# A minibinder against a helical face of an AP2/ERF family protein

An arginine stood out from a helix of the target, an AP2/ERF family transcription factor from Enterobacterales, with alanines, leucines and an isoleucine around it. The starting design, an 80-residue minibinder, laid its third and fourth helices across this face and the neighboring strands. All structures and binding outcomes described here came from computation rather than measurement.

Target sequence: MRNSISLIELKRLLHYDHDTGVFTRKISWKNTHPVGSIVGVVDRDGYLKAVVKGKTYLLHRLAWFYVHGSWPVGTIDHIDLDKQNNKIANLRDISFSCNLRNRKKRKNNKSGYKGVCWSNKGAGWRASICVNKKITYLGTFANKEDAALAYDRAAILLHGEYARLNFAGERGHENA

Starting binder: SPKSREEKMRELEELLEVMSKYVSDPELMEEFKEAARAYVEKPSQRALQALINLLMDMQDAGVSSKAADEFVERLRIILQ

Folding the sequences together gives this model.
Amino acid sequence: MRNSISLIELKRLLHYDHDTGVFTRKISWKNTHPVGSIVGVVDRDGYLKAVVKGKTYLLHRLAWFYVHGSWPVGTIDHIDLDKQNNKIANLRDISFSCNLRNRKKRKNNKSGYKGVCWSNKGAGWRASICVNKKITYLGTFANKEDAALAYDRAAILLHGEYARLNFAGERGHENA
Amino acid sequence: SPKSREEKMRELEELLEVMSKYVSDPELMEEFKEAARAYVEKPSQRALQALINLLMDMQDAGVSSKAADEFVERLRIILQ
Repeated sequence: MRNSISLIELKRLLHYDHDTGVFTRKISWKNTHPVGSIVGVVDRDGYLKAVVKGKTYLLHRLAWFYVHGSWPVGTIDHIDLDKQNNKIANLRDISFSCNLRNRKKRKNNKSGYKGVCWSNKGAGWRASICVNKKITYLGTFANKEDAALAYDRAAILLHGEYARLNFAGERGHENA
Repeated sequence: SPKSREEKMRELEELLEVMSKYVSDPELMEEFKEAARAYVEKPSQRALQALINLLMDMQDAGVSSKAADEFVERLRIILQ
């Protein structure tokens, strides 16, 4: 028996709007939730959740899965701290347990790459990675793609096949 | 089953020899070898930082991204 919904089945049942972060039904559910109805209720901790095919899911995790095609490895963090804002641009996978430090890199995450932020002091793109709940500085680079590569290479050495990479579909990528 | 320290170091030296064929700057290559040996001998945050920085310096000095990625993947296997 499956422990989670397949991507094909999820997309058959629900539509996710990237610009609003909202799930709506493509198929009515229990005759009381028509096509086009908004999916989700707020749980005790302030997160949106829903039952889909008999299982309860956190909607930020479903949004990640819907967009990226794989489940988040770790905890999804809401960049703007609004637990109900599930726009994909507001979600990040913090799989390396750096949450306890919880240094907000909200403005620095505009790079679009994990572990990469602009550093005014260094006048460049700073790469860093969480190791055993400590942030390890990897370097400062003129090119943010190089900072993202530095992050990915560190992640491969630390986490092997479980590493979540900036260039995940392009391991062995060549800048030609 | 876990590799011995000596086995890891031997495999690392073979990998470093392959890498040296791509690097024209002998001082940079020697620094890189020392950083790689330090990381394999005793992994730490400082050793990881040094290794990654030097690998990126080698790429800036003309080593292809593909060669750098291959080094990282083979080192990962050595460390298993």

The arginine was the target's R153. Each variant was made from the best design so far, called the current lead, and compared with it. The starting design was the first lead.

## The arginine and the hydrophobic patch beside it

L55F+Q59M, both in binder helix 3, ranked far worse. The binder's Q59 had hydrogen-bonded to the target's R153, which L55 only grazed, and the variant could not be placed on the target with confidence. Methionine lacks glutamine's amide and phenylalanine needs more room than leucine, so either edit could have been responsible.

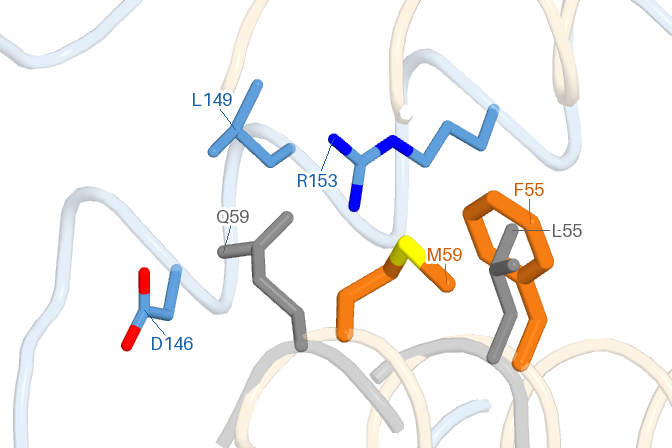
L55F+Q59M laid onto the earlier design's pose near D146, L149 and R153, with old side chains in gray, new ones in orange and target residues in blue. The close-ups each come from a single predicted structure, whose polar contacts are dashed; some don't hold up in repeat predictions, and the text doesn't count them.

With L48M+L75I, predicted affinity was lower. In helix 3, the binder's L48 had rested on the target's A154 and L158; methionine kept these partners and also reached T136. In helix 4, I75 met the target's L157 just as leucine had, and the binder's Y39 now touched it too. The contacts did not explain the decline.

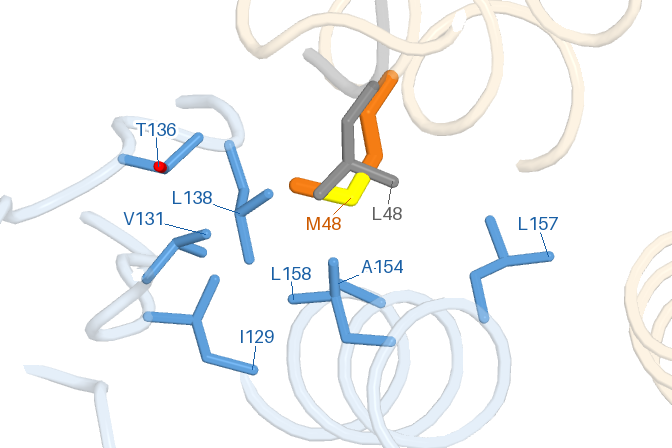
L48M among the target's T136, A154 and L158.

The calculation disfavored L48I+L75Y. The binder's I48 traded the target's A154 for L157 while keeping L158, and Y75 stayed on L157. Along the target strand, the binder's N53 lost its hydrogen bond to the backbone of L138, while Q49 gained one to the backbone of Y137. Isoleucine branches closer to the main chain than leucine and may have fitted less well, though the tyrosine could equally have been at fault.

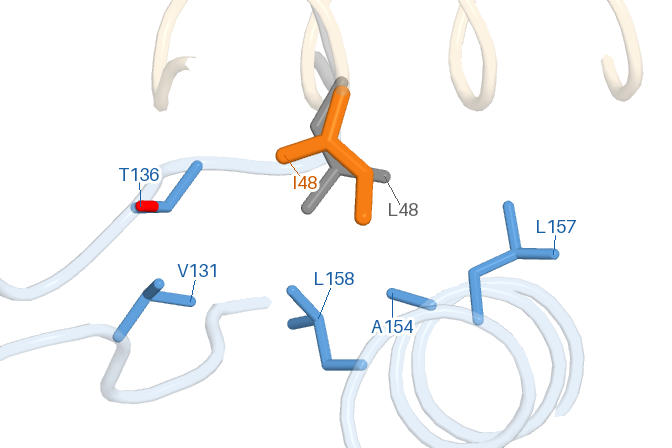
L48I beside the target's A154, L157 and L158.

## Helix 4 and the neighboring strands

For L55F+R76K, predicted affinity fell steeply. The binder's R76, in helix 4, had lain against the target's I156 and G160, where the target helix gave way to a loop. No reliable pose remained. Lysine preserves the charge but not arginine's flat guanidinium group; however, the bulkier F55 near the target's R153 was also a possible cause.

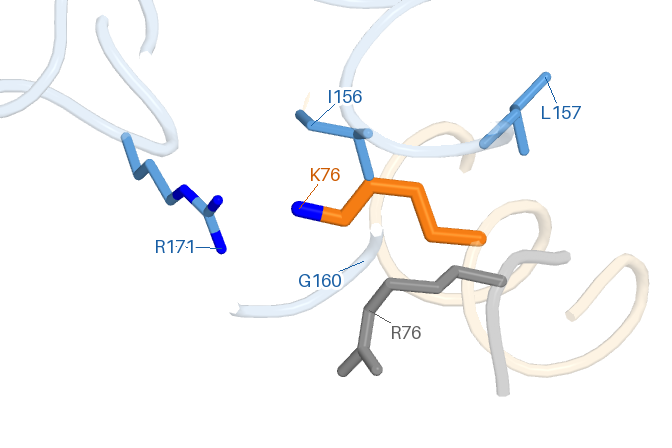
R76K laid onto the earlier design's pose near the target's I156, L157 and G160.

Q49I+D69L ranked worse. The binder's I49, in helix 3, retained glutamine's contact with the target's Y137 and added T136. In helix 4, D69 had formed a salt bridge with the target's R153 and touched G172, whereas leucine only brushed R153, I156 and E170. New packing by the binder's L55 on R153 and R76 on E161 apparently did not make up for the lost charge pair.

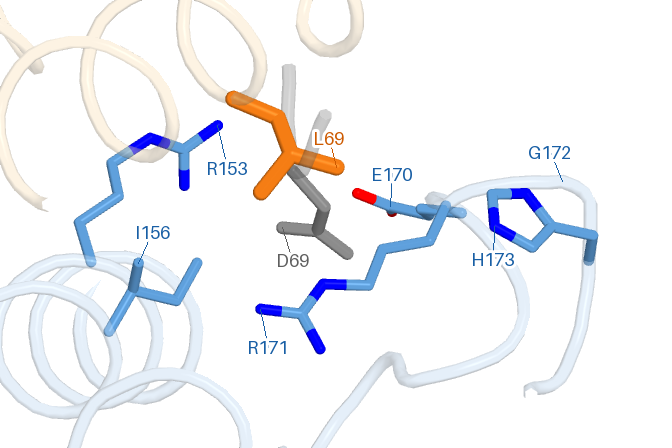
D69L near the target's R153, I156 and E170.

Predicted affinity was much lower for Q45E+V72H. The binder's Q45, in helix 3, had touched the target's V131 and hydrogen-bonded to T136, while V72, in helix 4, nestled among R153, I156 and L157. The variant's placement was too uncertain to read contacts from. A larger, polar histidine plausibly suited that greasy niche poorly, although the new charge at 45 was not tested separately.

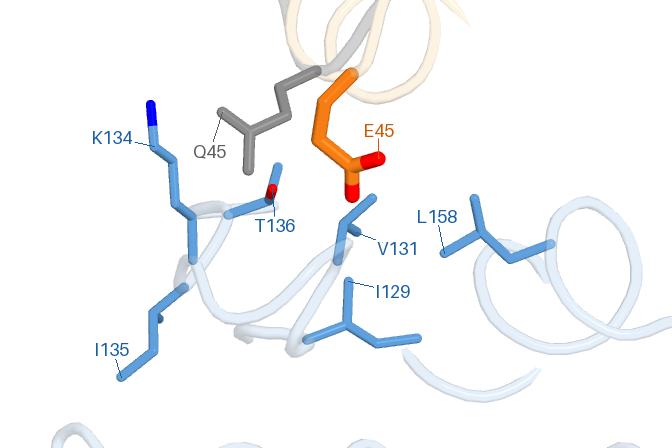
Q45E laid onto the earlier design's pose near the target's V131 and T136.

D69L+Y75's parent edit L75Y, that is D69L+L75Y, was disfavored by the calculation. The binder's L69 packed against the target's I156 and R171 in place of the salt bridge to R153, and Y75 remained on L157. Other contacts were reshuffled, with the binder's L48 leaving L158 and M56 leaving R153. As before, hydrophobic contact seemed a poor substitute for the aspartate's charge.

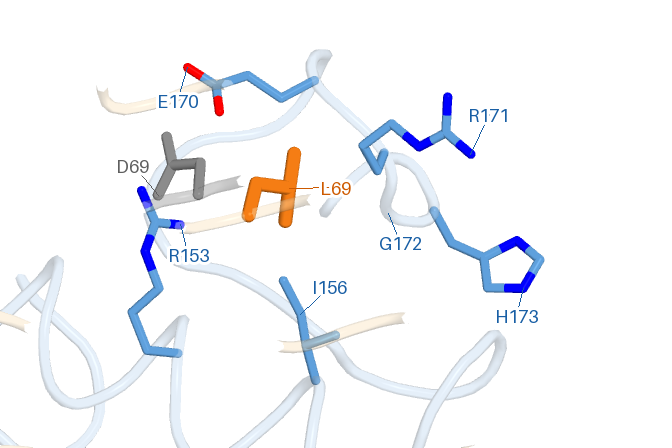
D69L beside the target's R153, I156 and R171.

Predicted affinity fell with L48F+E73R. The binder's F48 spread beyond the target's A154 and L158 to T136, L138 and L157. In helix 4, E73 had been loosely near the target's I156 and R171, and arginine only skimmed I156. The binder's M56 lost R153, and R76 moved from I156 toward L157 and L158. The ring may have displaced its neighbors, or the added positive charge may have been unwelcome near R171.

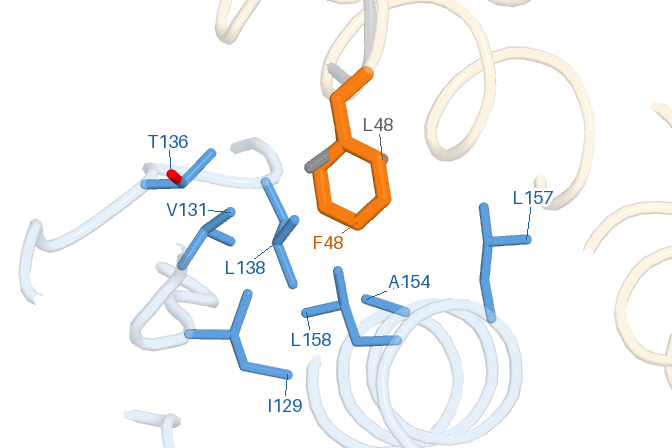
L48F with the old binder laid onto the new pose, among the target's T136, L138, A154, L157 and L158.

L75F+R76Y ranked far below the current lead. These adjacent helix 4 residues had covered the target's L157, I156 and G160, and with aromatic rings at both positions the predicted pose became unreliable. Crowding at the end of the target helix was one possible reason, and removal of the arginine another.

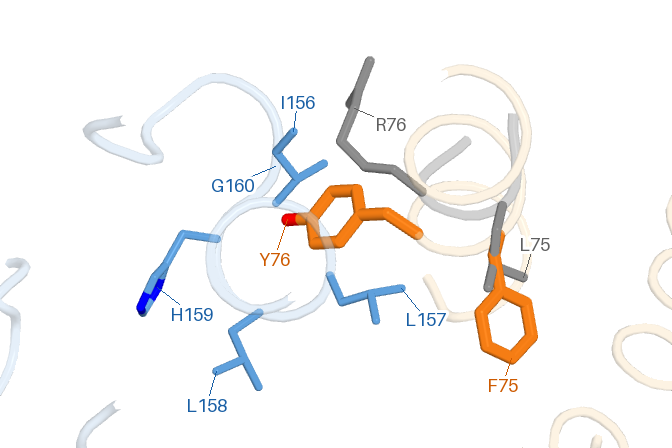
L75F+R76Y near the target's I156, L157 and G160.

N53L+D69Q lowered predicted affinity. The binder's N53, in helix 3, had hydrogen-bonded to the backbone of the target's L138, which leucine could only lean against. Neutral Q69 lay on the target's L157 instead of pairing with R153, and the binder adopted a different pose. The two polar contacts had perhaps helped to set its orientation.

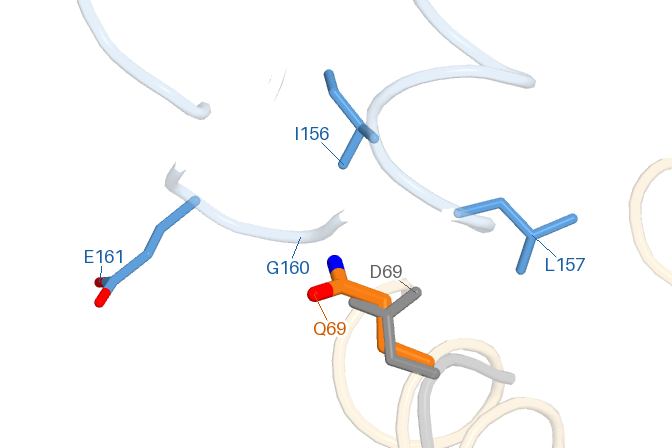
D69Q with the old binder laid onto the new pose, near the target's I156 and L157.

## The flanks of the arginine

A68L+E73M, both in helix 4, ranked better. The binder's A68 had scarcely reached the target's R153, but leucine packed against it. M73 likewise made firm contact with the target's R171, which glutamate had only approached. An arginine's hydrocarbon stem offers a surface for nonpolar side chains, and both edits may have exploited this while leaving the D69 salt bridge intact.

Elsewhere, the binder's I52 gained the target's L138, Q59 gained a hydrogen bond to D146, and R76 exchanged packing on I156 for a hydrogen bond to the backbone of L157. The bond from N53 to L138 was lost. Neither edit could be credited alone, and both were carried forward in the new lead.

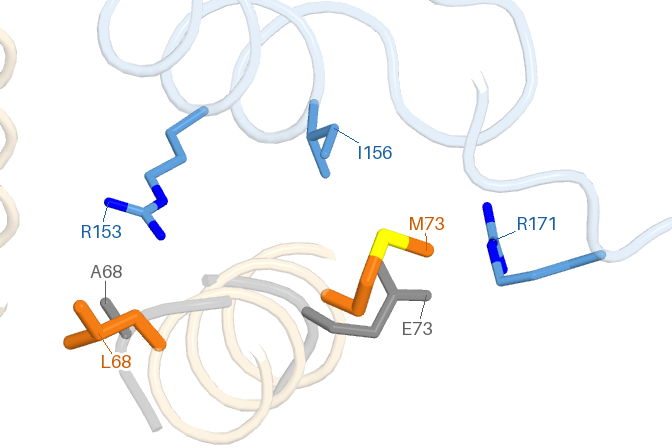
A68L+E73M beside the target's R153, I156 and R171.

The calculation strongly disfavored M56I+Q59A, in helix 3. In the current lead, the binder's M56 stretched across the target's F141, D146, A150 and R153, while Q59 hydrogen-bonded to both D146 and R153. The variant had no dependable pose. Isoleucine lacks methionine's reach and flexibility, and alanine has no polar side chain, so the pair probably weakened packing and hydrogen bonding in the same spot.

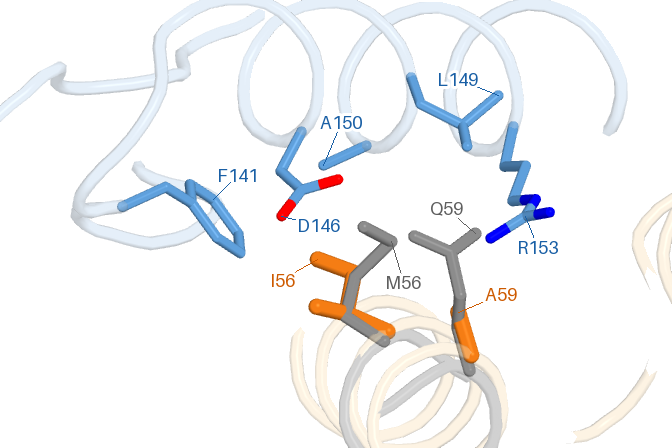
M56I+Q59A laid onto the earlier design's pose near the target's F141, D146, A150 and R153.

## The rim and the binder's outer positions

With Q45P+L54K, both in helix 3, predicted affinity rose. The binder's Q45 had been touching and hydrogen-bonding to the target's T136, whereas proline settled against V131. Position 54 had no lasting target contact as either leucine or lysine, and M56 lost its packing on the target's R153. Proline is often tolerated in the first turn of a helix, and its ring may have suited the valine, but an indirect effect of lysine could not be excluded. Both edits joined A68L+E73M in the current lead.

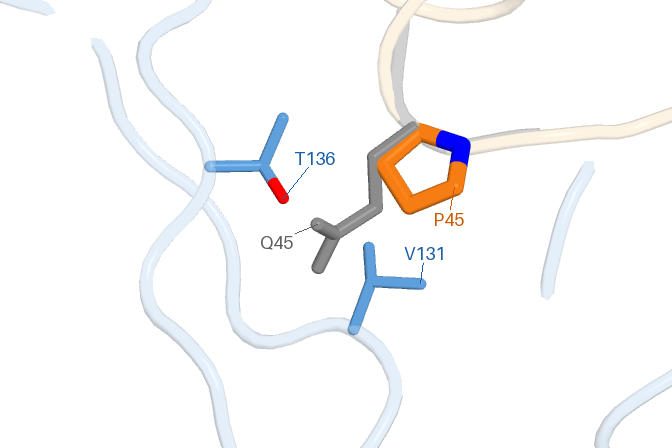
Q45P with the old binder laid onto the new pose, beside the target's V131 and T136.

Predicted affinity dropped sharply for N53R+D69V. The binder's N53 by now only grazed the target's L138 and G139, and arginine hardly touched L138. V69 lay on the target's L157, and the salt bridge to R153 was gone. The pose shifted, taking the binder's P45 off V131, L48 off A154 and I52 off A150. This again suggested that D69 helped hold the binder in register, although position 53 had changed too.

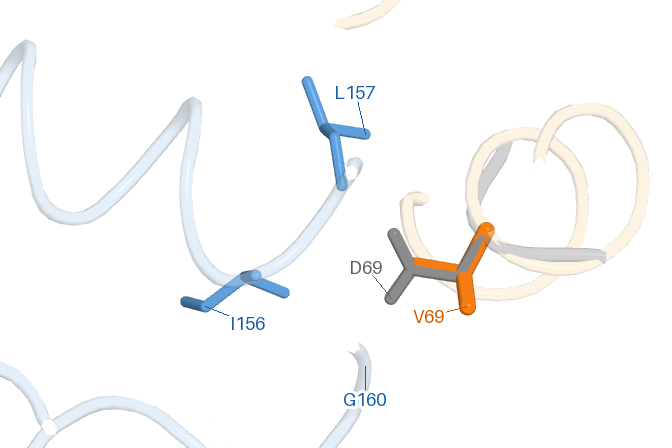
D69V with the old binder laid onto the new pose, near the target's I156, L157 and G160.

E17A+V18K left predicted affinity about the same. Both positions lay in binder helix 1, and neither made steady contact with the target before or after the edits, which was consistent with the lack of effect. The current lead was retained.

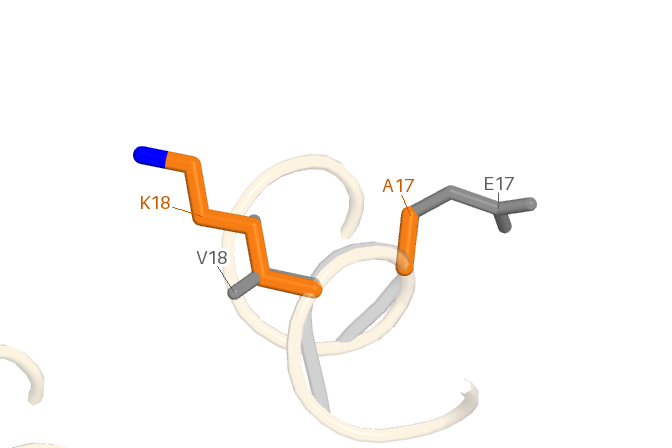
E17A+V18K with the old binder laid onto the new pose, with no target residue close enough to be drawn.

V63Q+R76K ranked far worse. V63, in a binder loop, had no persistent target contact. R76, however, had been hydrogen-bonding to the backbone of the target's L157 and L158 and packing against L157, H159 and G160. The variant could not be confidently positioned. Arginine can donate hydrogen bonds over a broad front to the free carbonyls at a helix end, which lysine probably could not match, though V63Q might also have disturbed the loop.

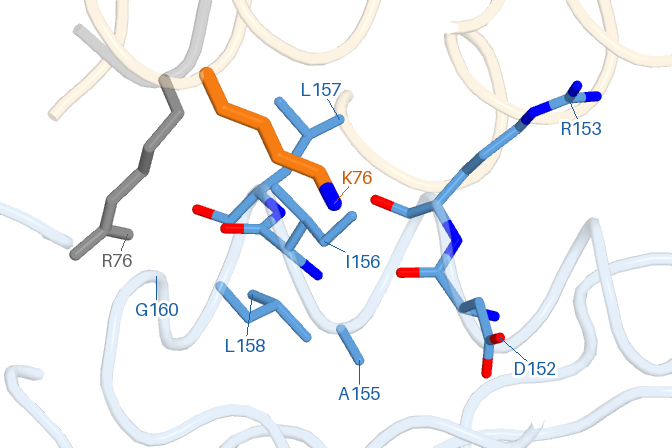
R76K laid onto the earlier design's pose near the target's L157, L158 and G160.

## The interface as a whole

The best design overall carried Q45P+L54K+A68L+E73M. It ranked far better than the starting design, and its interface was predicted with confidence.

Final binder: SPKSREEKMRELEELLEVMSKYVSDPELMEEFKEAARAYVEKPSPRALQALINKLMDMQDAGVSSKALDEFVMRLRIILQ

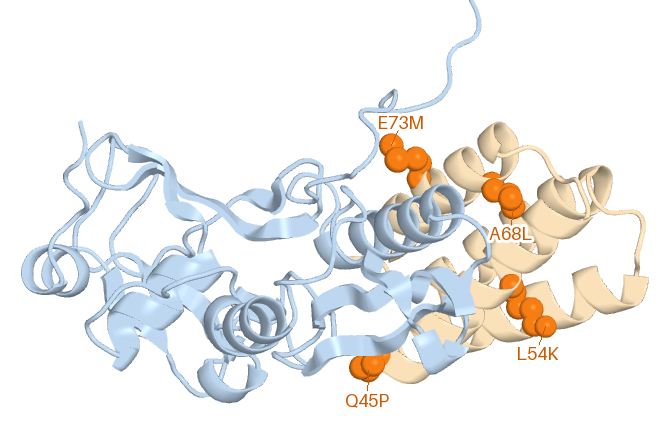
The whole final complex, with the target in pale blue, the binder in pale orange and side chains that differ from the start as orange spheres.

The predictions favored a binder that met the target's R153 with both polar and nonpolar groups: D69 for a salt bridge, Q59 for hydrogen bonds to R153 and D146, and I52, L68 and V72 for packing. Around this center they favored aliphatic side chains, with the binder's L48 on A154, L157 and L158, L75 on L157, and flexible methionines at 56, against F141, D146 and A150, and at 73, against I156 and R171. At the edges, the binder's R76 bonded to the backbone at the end of the target helix, Q49 bonded to the backbone of Y137, and P45 rested on V131.

Because edits came in pairs, these preferences remained inferences. Every variant that replaced the binder's D69, Q59 or R76 ranked worse, as did every one with an aromatic ring at 48, 55, 72 or 75. The predictions therefore favored avoiding such edits, and adding modest nonpolar packing beside the target's arginines while keeping those polar contacts in place.